Mutating a minibinder against a bacterial thiamine pyrophosphate enzyme domain

The target is a bacterial protein containing the N-terminal TPP-binding domain of a thiamine pyrophosphate enzyme. Its binding site combines a strand near the start of the chain with neighbouring loops bearing aromatic and charged side chains.

Target sequence: MADCATNGITFCEGHFVVSSRKIVEALKQQNITHAIGVPDNGSAQIYERLRKESDIEVITVSREGEAFAVAAGLFVGGKKPVIIIQNTGFLESGDAFRGTVYNMKIPVVVFIGYRGFHNRDEHGKWVDSVASFLEPTLKAWSLPYKMLASDTDITSIDWAFQKSAETSLPSAVLLIGHAK

Starting sequence of the 70-residue binder: NSYADKVKELVKEALRLGLRKLSDIRDFLAEKLKNDKTIQSVILSSKGGFVYAQVTDKDGDSHIVASPIR

Predicted structure:
């Protein structure tokens, strides 16, 4: 994973893998008190590290839409929540998102696991609509976002918190692959 | 086209020319983008028969594109 700057452009080579330790460190630096959501294969190591190596309270919900309502209540109660869910549940949660954190102007960051991102046909097109629907839907719901695919873009987390603080609205971090 | 689509097409061209090592593809991109003012970084990775490029612009906006190796 050598960092190579060429012509003022930084070029890096590596696997798209994100350290769960660096994610949890970033959340600690943001004074996060609660992580709410539904673990999946991509986020499992994040949840495990949160439980073992932080004071951040993990709240597992049955459906991803519930995470938005729980996070809204926590924020109103003076806590600092983060939401960690998969794109399938996010797409199902549109009315919950709209009716809680969006309408209430809550600056919450949502980590969204990008299931199906690497599942493509011979032409490079996504096979699963859960992948192909995600970014257009985020744009339609006015949810700004950045990718988190490797440790080199860990600052996407800080960006999301800053963006939400600036707008008083949600922002998203799209988790590519599995956190290690 | 967007900056990410530009990089995707360049990776496709590199693959068509037979380049396979990510460092060789990187060097190809660096030459083709030597006068580009919009891109801040490109992260190359390969997985499952594809070359992926995460392209970040000067404003910090980023996209990931995929090119089949064949």
């Amino acid at each position: 994973m050598a960092d190579c700057a060429t012509n003022g452009i930084t070029f890096c080579e590596g696997h798209f893998v994100v350290s769960s330790r660096k994610i949890v460190e970033a959340l600690k630096q943001q004074n996060i008190t609660h992580a709410i959501g539904v673990p999946d294969n991509g986020s499992a190591q994040i949840y495990e590290r949160l439980r073992k190596e932080s004071d951040i309270e993990v709240i597992t919900v049955s459906r991803e839409g519930e995470a938005f309502a729980v996070a809204a209540g926590l924020f109103v109660g003076g806590k600092k929540p983060v939401i960690i869910i998969q794109n399938t549940g996010f797409l199902e949660s549109g009315d919950a998102f709209r009716g809680t954190v969006y309408n209430m102007k809550i600056p919450v960051v949502v980590f969204i696991g990008y299931r199906g991102f690497h599942n493509r046909d011979e032409h490079g097109k996504w096979v699963d609509s859960v992948a192909s629907f995600l970014e257009p839907t985020l744009k339609a719901w006015s949810l700004p976002y950045k990718m988190l695919a490797s440790d080199t873009d860990i600052t996407s987390i800080d960006w999301a918190f800053q963006k939400s603080a600036e707008t008083s609205l949600p922002s998203a971090v799209l988790l590519i692959g599995h956190a290690k | 086209n967007s900056y990410a689509d530009k990089v995707k097409e360049l990776v496709k061209e590199a693959l068509r020319l037979g380049l396979r090592k990510l460092s060789d593809i990187r060097d190809f991109l660096a030459e083709k983008l030597k006068n580009d003012k919009t891109i801040q970084s490109v992260i190359l990775s390969s997985k499952g028969g594809f070359v992926y490029a995460q392209v970040t612009d000067k404003d910090g906006d980023s996209h990931i594109v995929a090119s089949p190796i064949r």

In the starting model, the binder's first strand pairs with the target backbone at T10, C12 and G14, while its second helix lies against target F11 and E13. Its second and third strands cover target F16 and F117 and reach the loop around target R120. All structures and effects on binding described here are computational estimates, and experiments would be needed to confirm them. Each variant is built on and compared with the current lead, initially the starting design. Mutations always refer to the binder.

1. Q40->R/F50->W is predicted to impair binding. In the current lead, binder Q40 pairs its backbone with target T10, and F50 on the binder's second strand rests against target R120 and G124. The variant cannot be placed reliably on the target, so its contacts are unknown. The larger tryptophan may crowd the loop, but either mutation could be responsible.

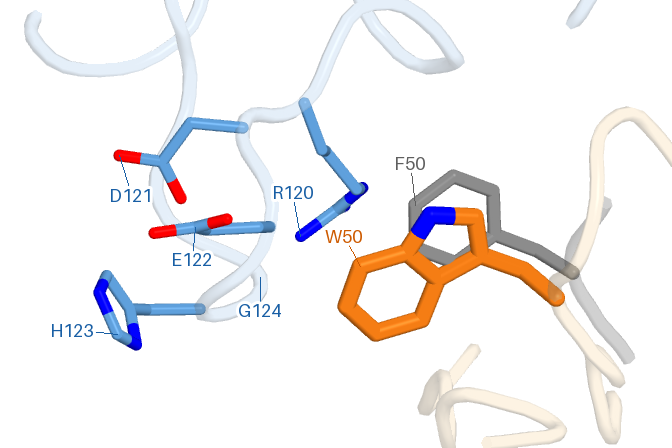
F50->W beside target residues R120 to G124, with the old side chain in gray, the new one in orange and the target residues in blue. Only one of the repeated predictions is pictured each time, with dashes for its possible hydrogen bonds; the discussion ignores those that don't recur across predictions.

2. A66->S/R70->D is expected to be a weaker binder. Binder A66, on the third strand, originally touches target R120, and the binder's terminal R70 hydrogen-bonds to the backbone of target E122. No dependable binding arrangement emerges for the variant. Serine adds polarity at a packing contact, and aspartate cannot donate hydrogen bonds as arginine does, so both are plausible liabilities.

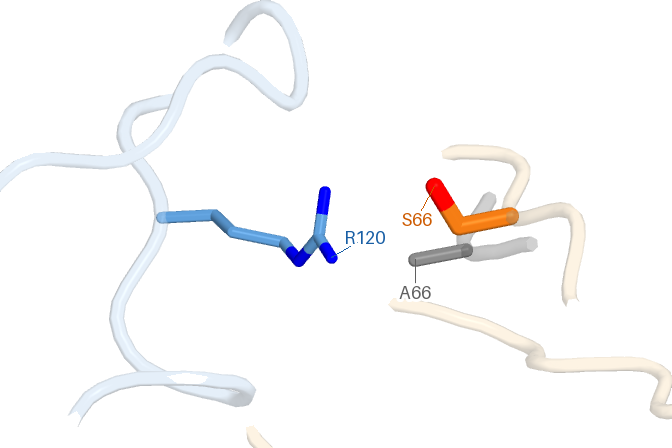
A66->S next to target R120.

3. S23->N/K34->Y is predicted to be deleterious. Before the change, S23 in the binder's second helix makes a backbone hydrogen bond to target E13, while binder loop residue K34 only grazes target N7. The variant's position is uncertain, and these original contacts offer no clear explanation.

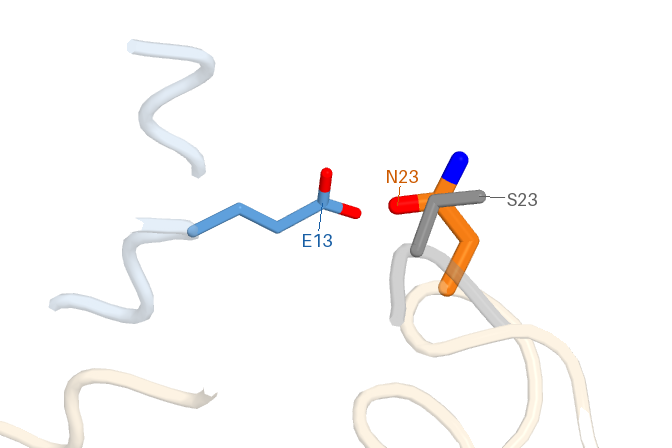
S23->N next to target E13.

4. R26->L/I43->V is predicted to impair binding. Binder R26 lies against target F11 and forms a salt bridge with target E13, while binder I43 contacts target C12, F16 and T152. Leucine cannot supply the charge, and valine offers less nonpolar surface than isoleucine. Either loss could matter, though the variant yields no trustworthy complex to inspect.

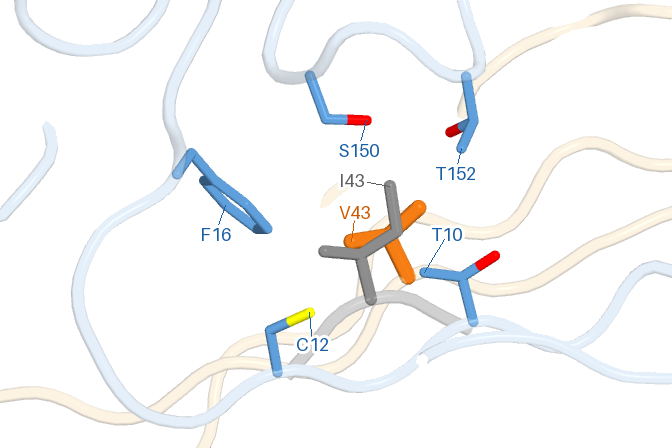
I43->V among target T10, C12, F16, S150 and T152.

5. With R26->L/D59->E, the design is expected to be a weaker binder, and its placement is again unresolved. Binder D59 sits in a loop and has only marginal contact with target K146. Removing binder R26, the salt-bridge partner of target E13, is common to this variant and the previous one, which makes it a suspect without isolating its effect.

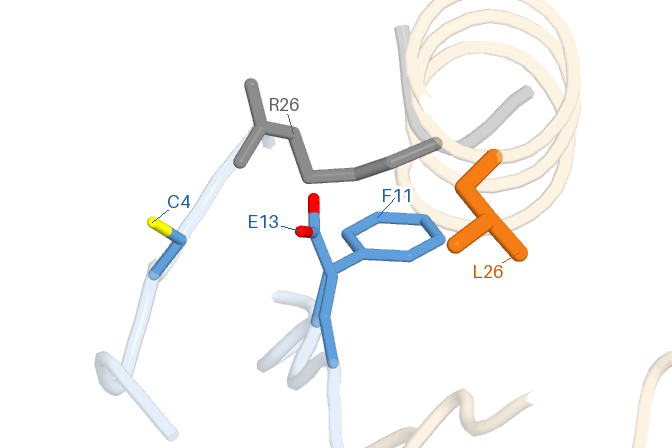
R26->L near target C4, F11 and E13, with the variant laid onto the earlier design's pose.

6. V42->W/F50->A is predicted to be deleterious, so the starting design remains the current lead. Binder V42 pairs with the backbone of target T10 and C12 and sits against target F11. Tryptophan may be too bulky there, while alanine removes the binder ring that meets target R120 and G124. Without a reliable model of the complex, both explanations are tentative.

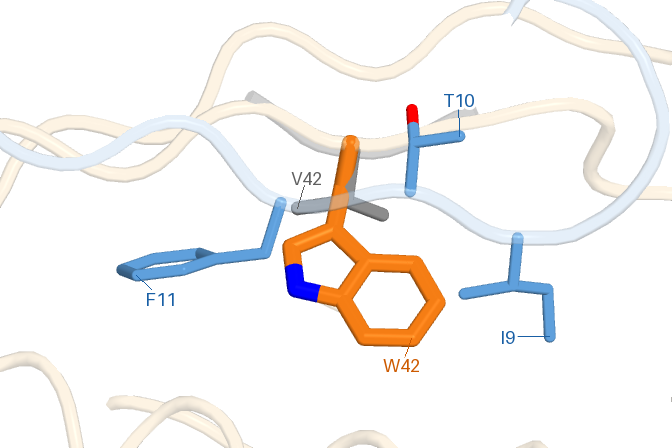
V42->W beside target I9, T10 and F11.

7. I43->F/Q54->K is expected to be a much stronger binder and becomes the current lead. Binder F43 keeps the contacts with target C12 and F16, gives up T152, and reaches target E13, G14 and S150. On the second strand, binder K54 replaces a hydrogen bond to target D153 with a salt bridge and also lies against target F16 and A149. A broad ring and a long, positive side chain appear to suit this nonpolar patch with its acidic edge, although their separate contributions are unknown.

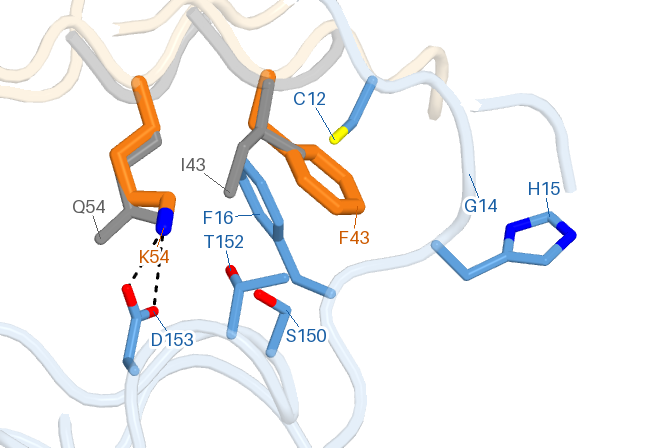
I43->F/Q54->K with target C12, G14, H15, F16, S150, T152 and D153.

8. K58->Y/I64->L is predicted to impair binding severely. Binder K58 only brushes target G8, whereas tyrosine hydrogen-bonds to that residue's backbone. On the third strand, binder L64 touches the same target residues as isoleucine: F16, F117, M147 and I176. The contacts do not explain the decline, and they show that an added hydrogen bond need not mean a better prediction.

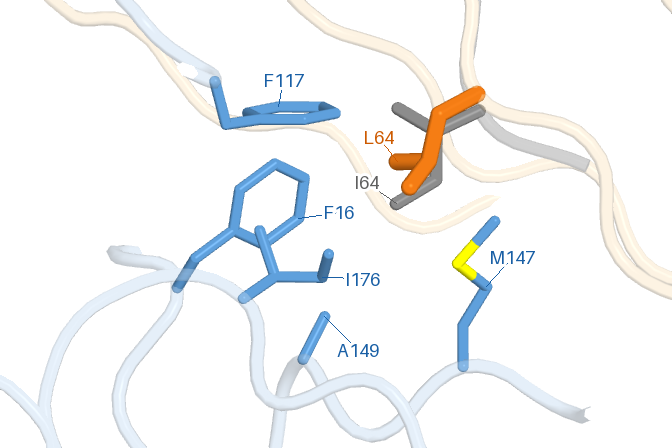
I64->L among target F16, F117, M147, A149 and I176.

9. Q40->I/I64->T is expected to be a much weaker binder. Binder I40 preserves the backbone pairing with target T10. Binder T64 still meets target F16 and F117 but loses M147 and I176. A smaller, polar side chain probably fills this hydrophobic patch poorly, though the mutation at position 40 may contribute too.

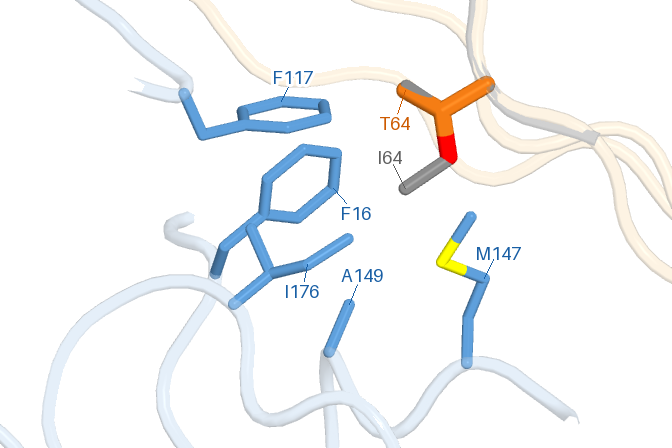
I64->T among target F16, F117, M147, A149 and I176.

10. G60->Q/A66->P is predicted to improve binding, and both mutations join F43 and K54 in the current lead. Binder Q60 retains glycine's backbone hydrogen bond to target K146. Binder P66 keeps alanine's contact with target R120 and extends to G124. The proline ring may fit the target loop more closely or stiffen this part of the third strand, but the gain belongs to the pair.

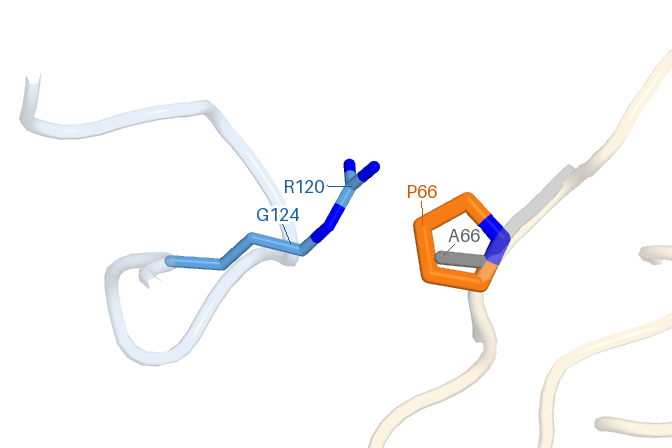
A66->P beside target R120 and G124.

11. K8->E/D27->N is predicted to be neutral and is not retained. These positions, in the binder's first and second helices, make no persistent target contact before or after mutation. Elsewhere, the backbone hydrogen bond from binder S23 to target E13 disappears at no evident cost.

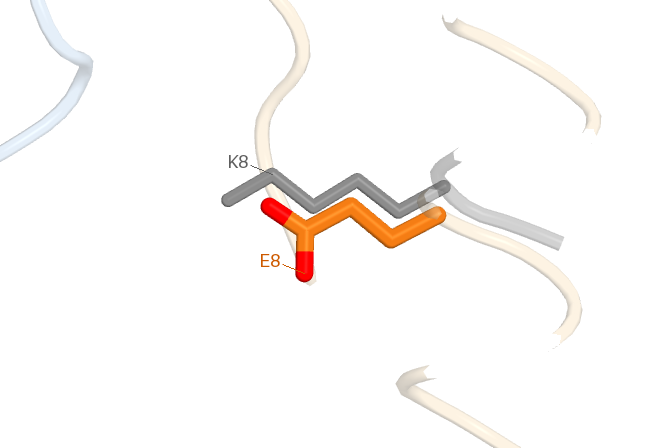
K8->E, with no target residue close enough to be drawn.

12. L22->Y/Q40->G is predicted to be strongly deleterious. In the current lead, L22 on the binder's second helix leans on target E13, and binder Q40 pairs with target T10. The variant has no well-defined bound position. Glycine could loosen the pairing strand, and tyrosine could be too large where the helix meets the target.

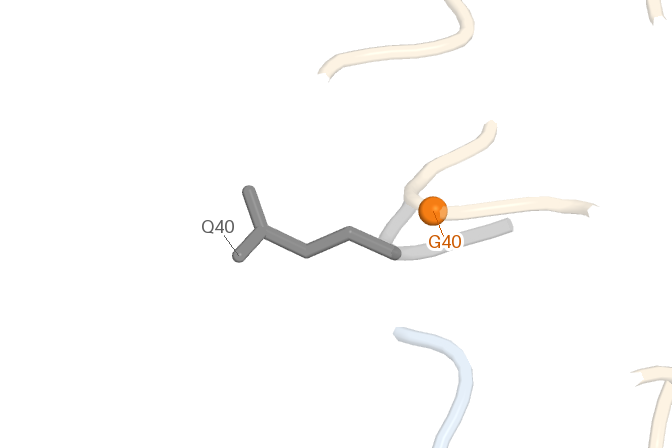
Q40->G, with the variant laid onto the earlier design's pose and no target residue near enough to draw.

13. S2->D/I69->M is expected to leave binding essentially unchanged, and the current lead stays. Binder position 2 lies in the first helix and position 69 in the terminal loop. Neither the old nor the new residues engage the target consistently, which probably explains the tolerance.

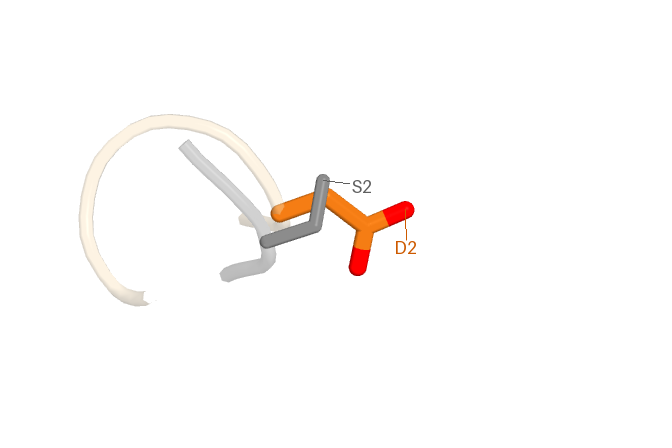
S2->D, with no target residue within drawing range.

14. D27->N/K47->E is predicted to be neutral and is set aside. Binder position 27 still has no lasting target contact, and binder E47 rests on target H118 just as lysine does, suggesting that charge matters little there. Binder R26 gains packing against target E13, while binder S23 loses its hydrogen bond to that residue.

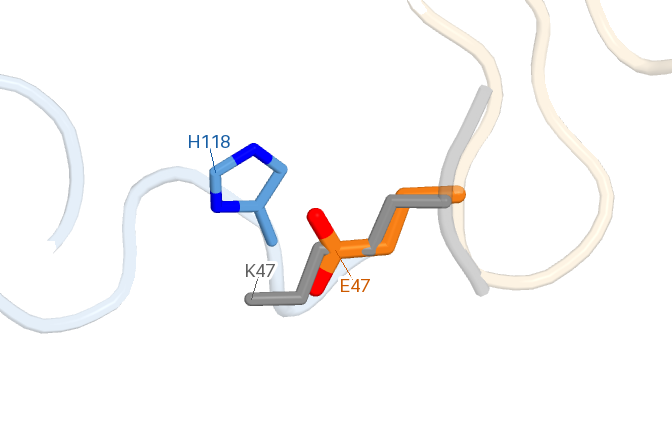
K47->E next to target H118.

15. Q40->F/L44->G is expected to be a far weaker binder. Both positions belong to the binder's first strand, where Q40 pairs with target T10 and L44 with target C12 and G14. The variant cannot be positioned with confidence. Glycine can make the same backbone bonds in principle, but its flexibility and the loss of leucine's bulk may destabilize the strand that presents them.

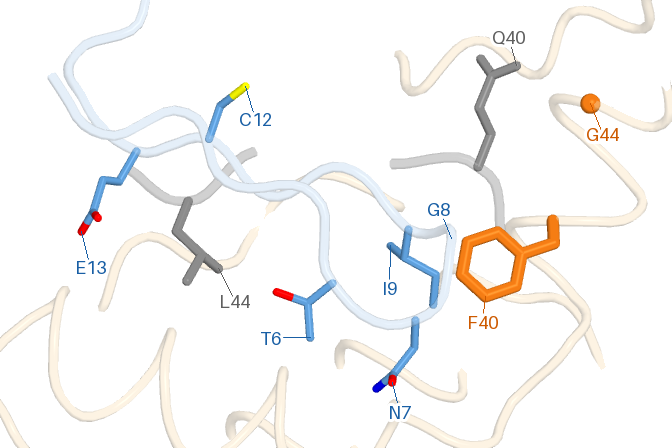
Q40->F/L44->G near target T6 to I9, C12 and E13, with the variant laid onto the earlier design's pose.

16. Q40->Y/Q60->S is predicted to impair binding greatly. Binder Y40 maintains the pairing with target T10, but binder S60 loses the hydrogen bond to target K146 and scarcely reaches it. The salt bridge from binder D61 to target K146 also goes, as does the contact of binder I64 with target I176. This suggests a shift of the third strand, although either mutation could cause it.

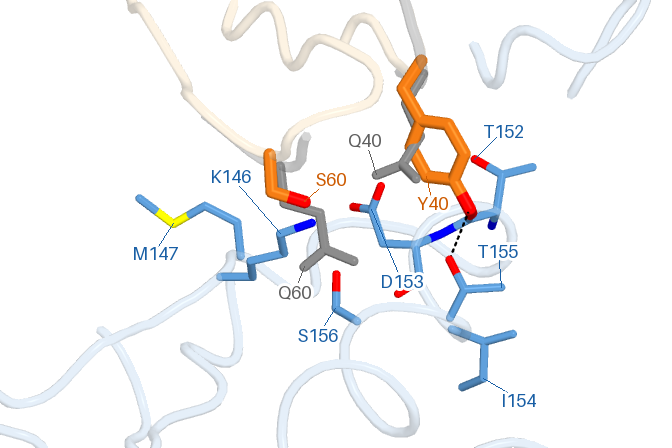
Q40->Y/Q60->S with target K146, M147 and T152 to S156, the old binder being laid onto the new pose.

17. K47->A/R70->Q is predicted to be neutral and is not carried forward. Binder A47 keeps only a faint contact with target H118. Binder R70 merely skims target E122 in the current lead, and glutamine finds no stable partner. Meanwhile, binder P68 gains contact with target H123, and binder S23 loses its bond to target E13. Neither long, basic side chain seems essential in this setting.

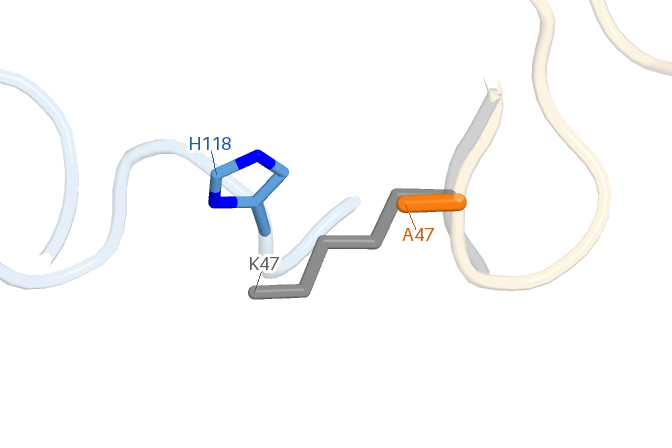
K47->A next to target H118.

18. F43->R/P66->A is expected to be a weaker binder, so the current lead stands. Binder R43 holds on to target C12, F16 and S150 but loses E13 and G14, and binder A66 no longer reaches target G124. Binder K54 also loses its packing against target D153, and binder S23 its bond to target E13. Thinner packing at both mutated sites is a plausible cause.

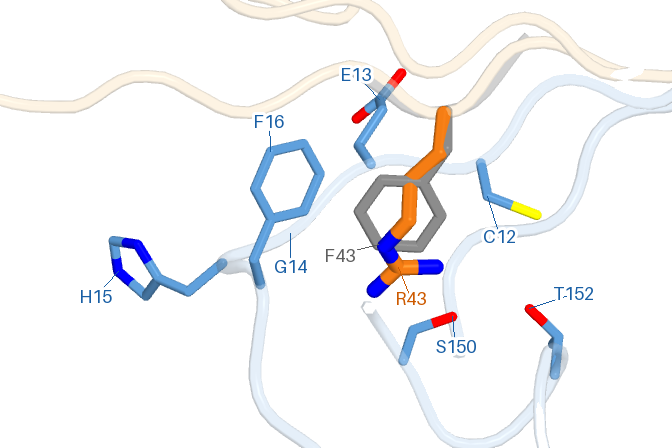
F43->R among target C12 to F16, S150 and T152.

The best design overall is variant 10, which carries I43->F/Q54->K/G60->Q/A66->P. It is expected to be a much stronger binder than the starting design, and its interface is modelled with confidence.

Final sequence: NSYADKVKELVKEALRLGLRKLSDIRDFLAEKLKNDKTIQSVFLSSKGGFVYAKVTDKDQDSHIVPSPIR

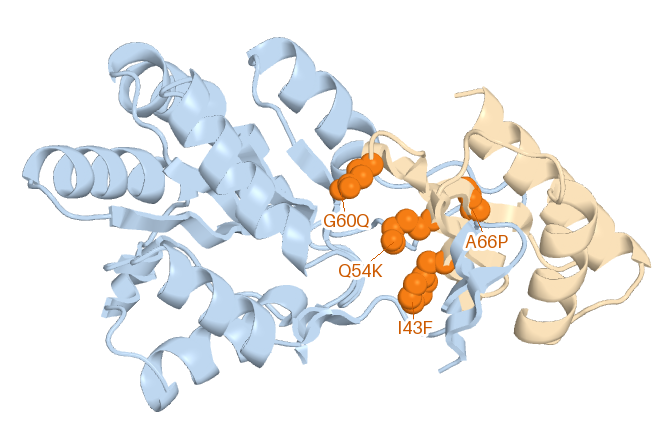
The whole final complex, with the target in pale blue, the binder in pale orange and the side chains that differ from the start as orange spheres.

The predictions favor a binder whose first strand pairs through Q40, V42 and L44 with target T10, C12 and G14, supported by binder R26 against target F11 and E13. Around target F16, they favor an aromatic ring at binder position 43, a long positive side chain at 54 that reaches target D153, and isoleucine at 64, alongside the unchanged binder Y52. At the edges, binder F50 and P66 meet target R120 and G124, while binder Q60 and D61 engage target K146.

The predictions argue against glycine in the pairing strand, a very bulky residue at binder position 42, loss of the charge at 26, and leucine or threonine at 64. Every variant replacing binder Q40 also fares worse, even when the backbone pairing survives, so glutamine is the cautious choice. Binder positions 2, 8, 27, 47 and 69 tolerate the substitutions tried. Because all mutations come in pairs, these preferences for individual positions remain inferences.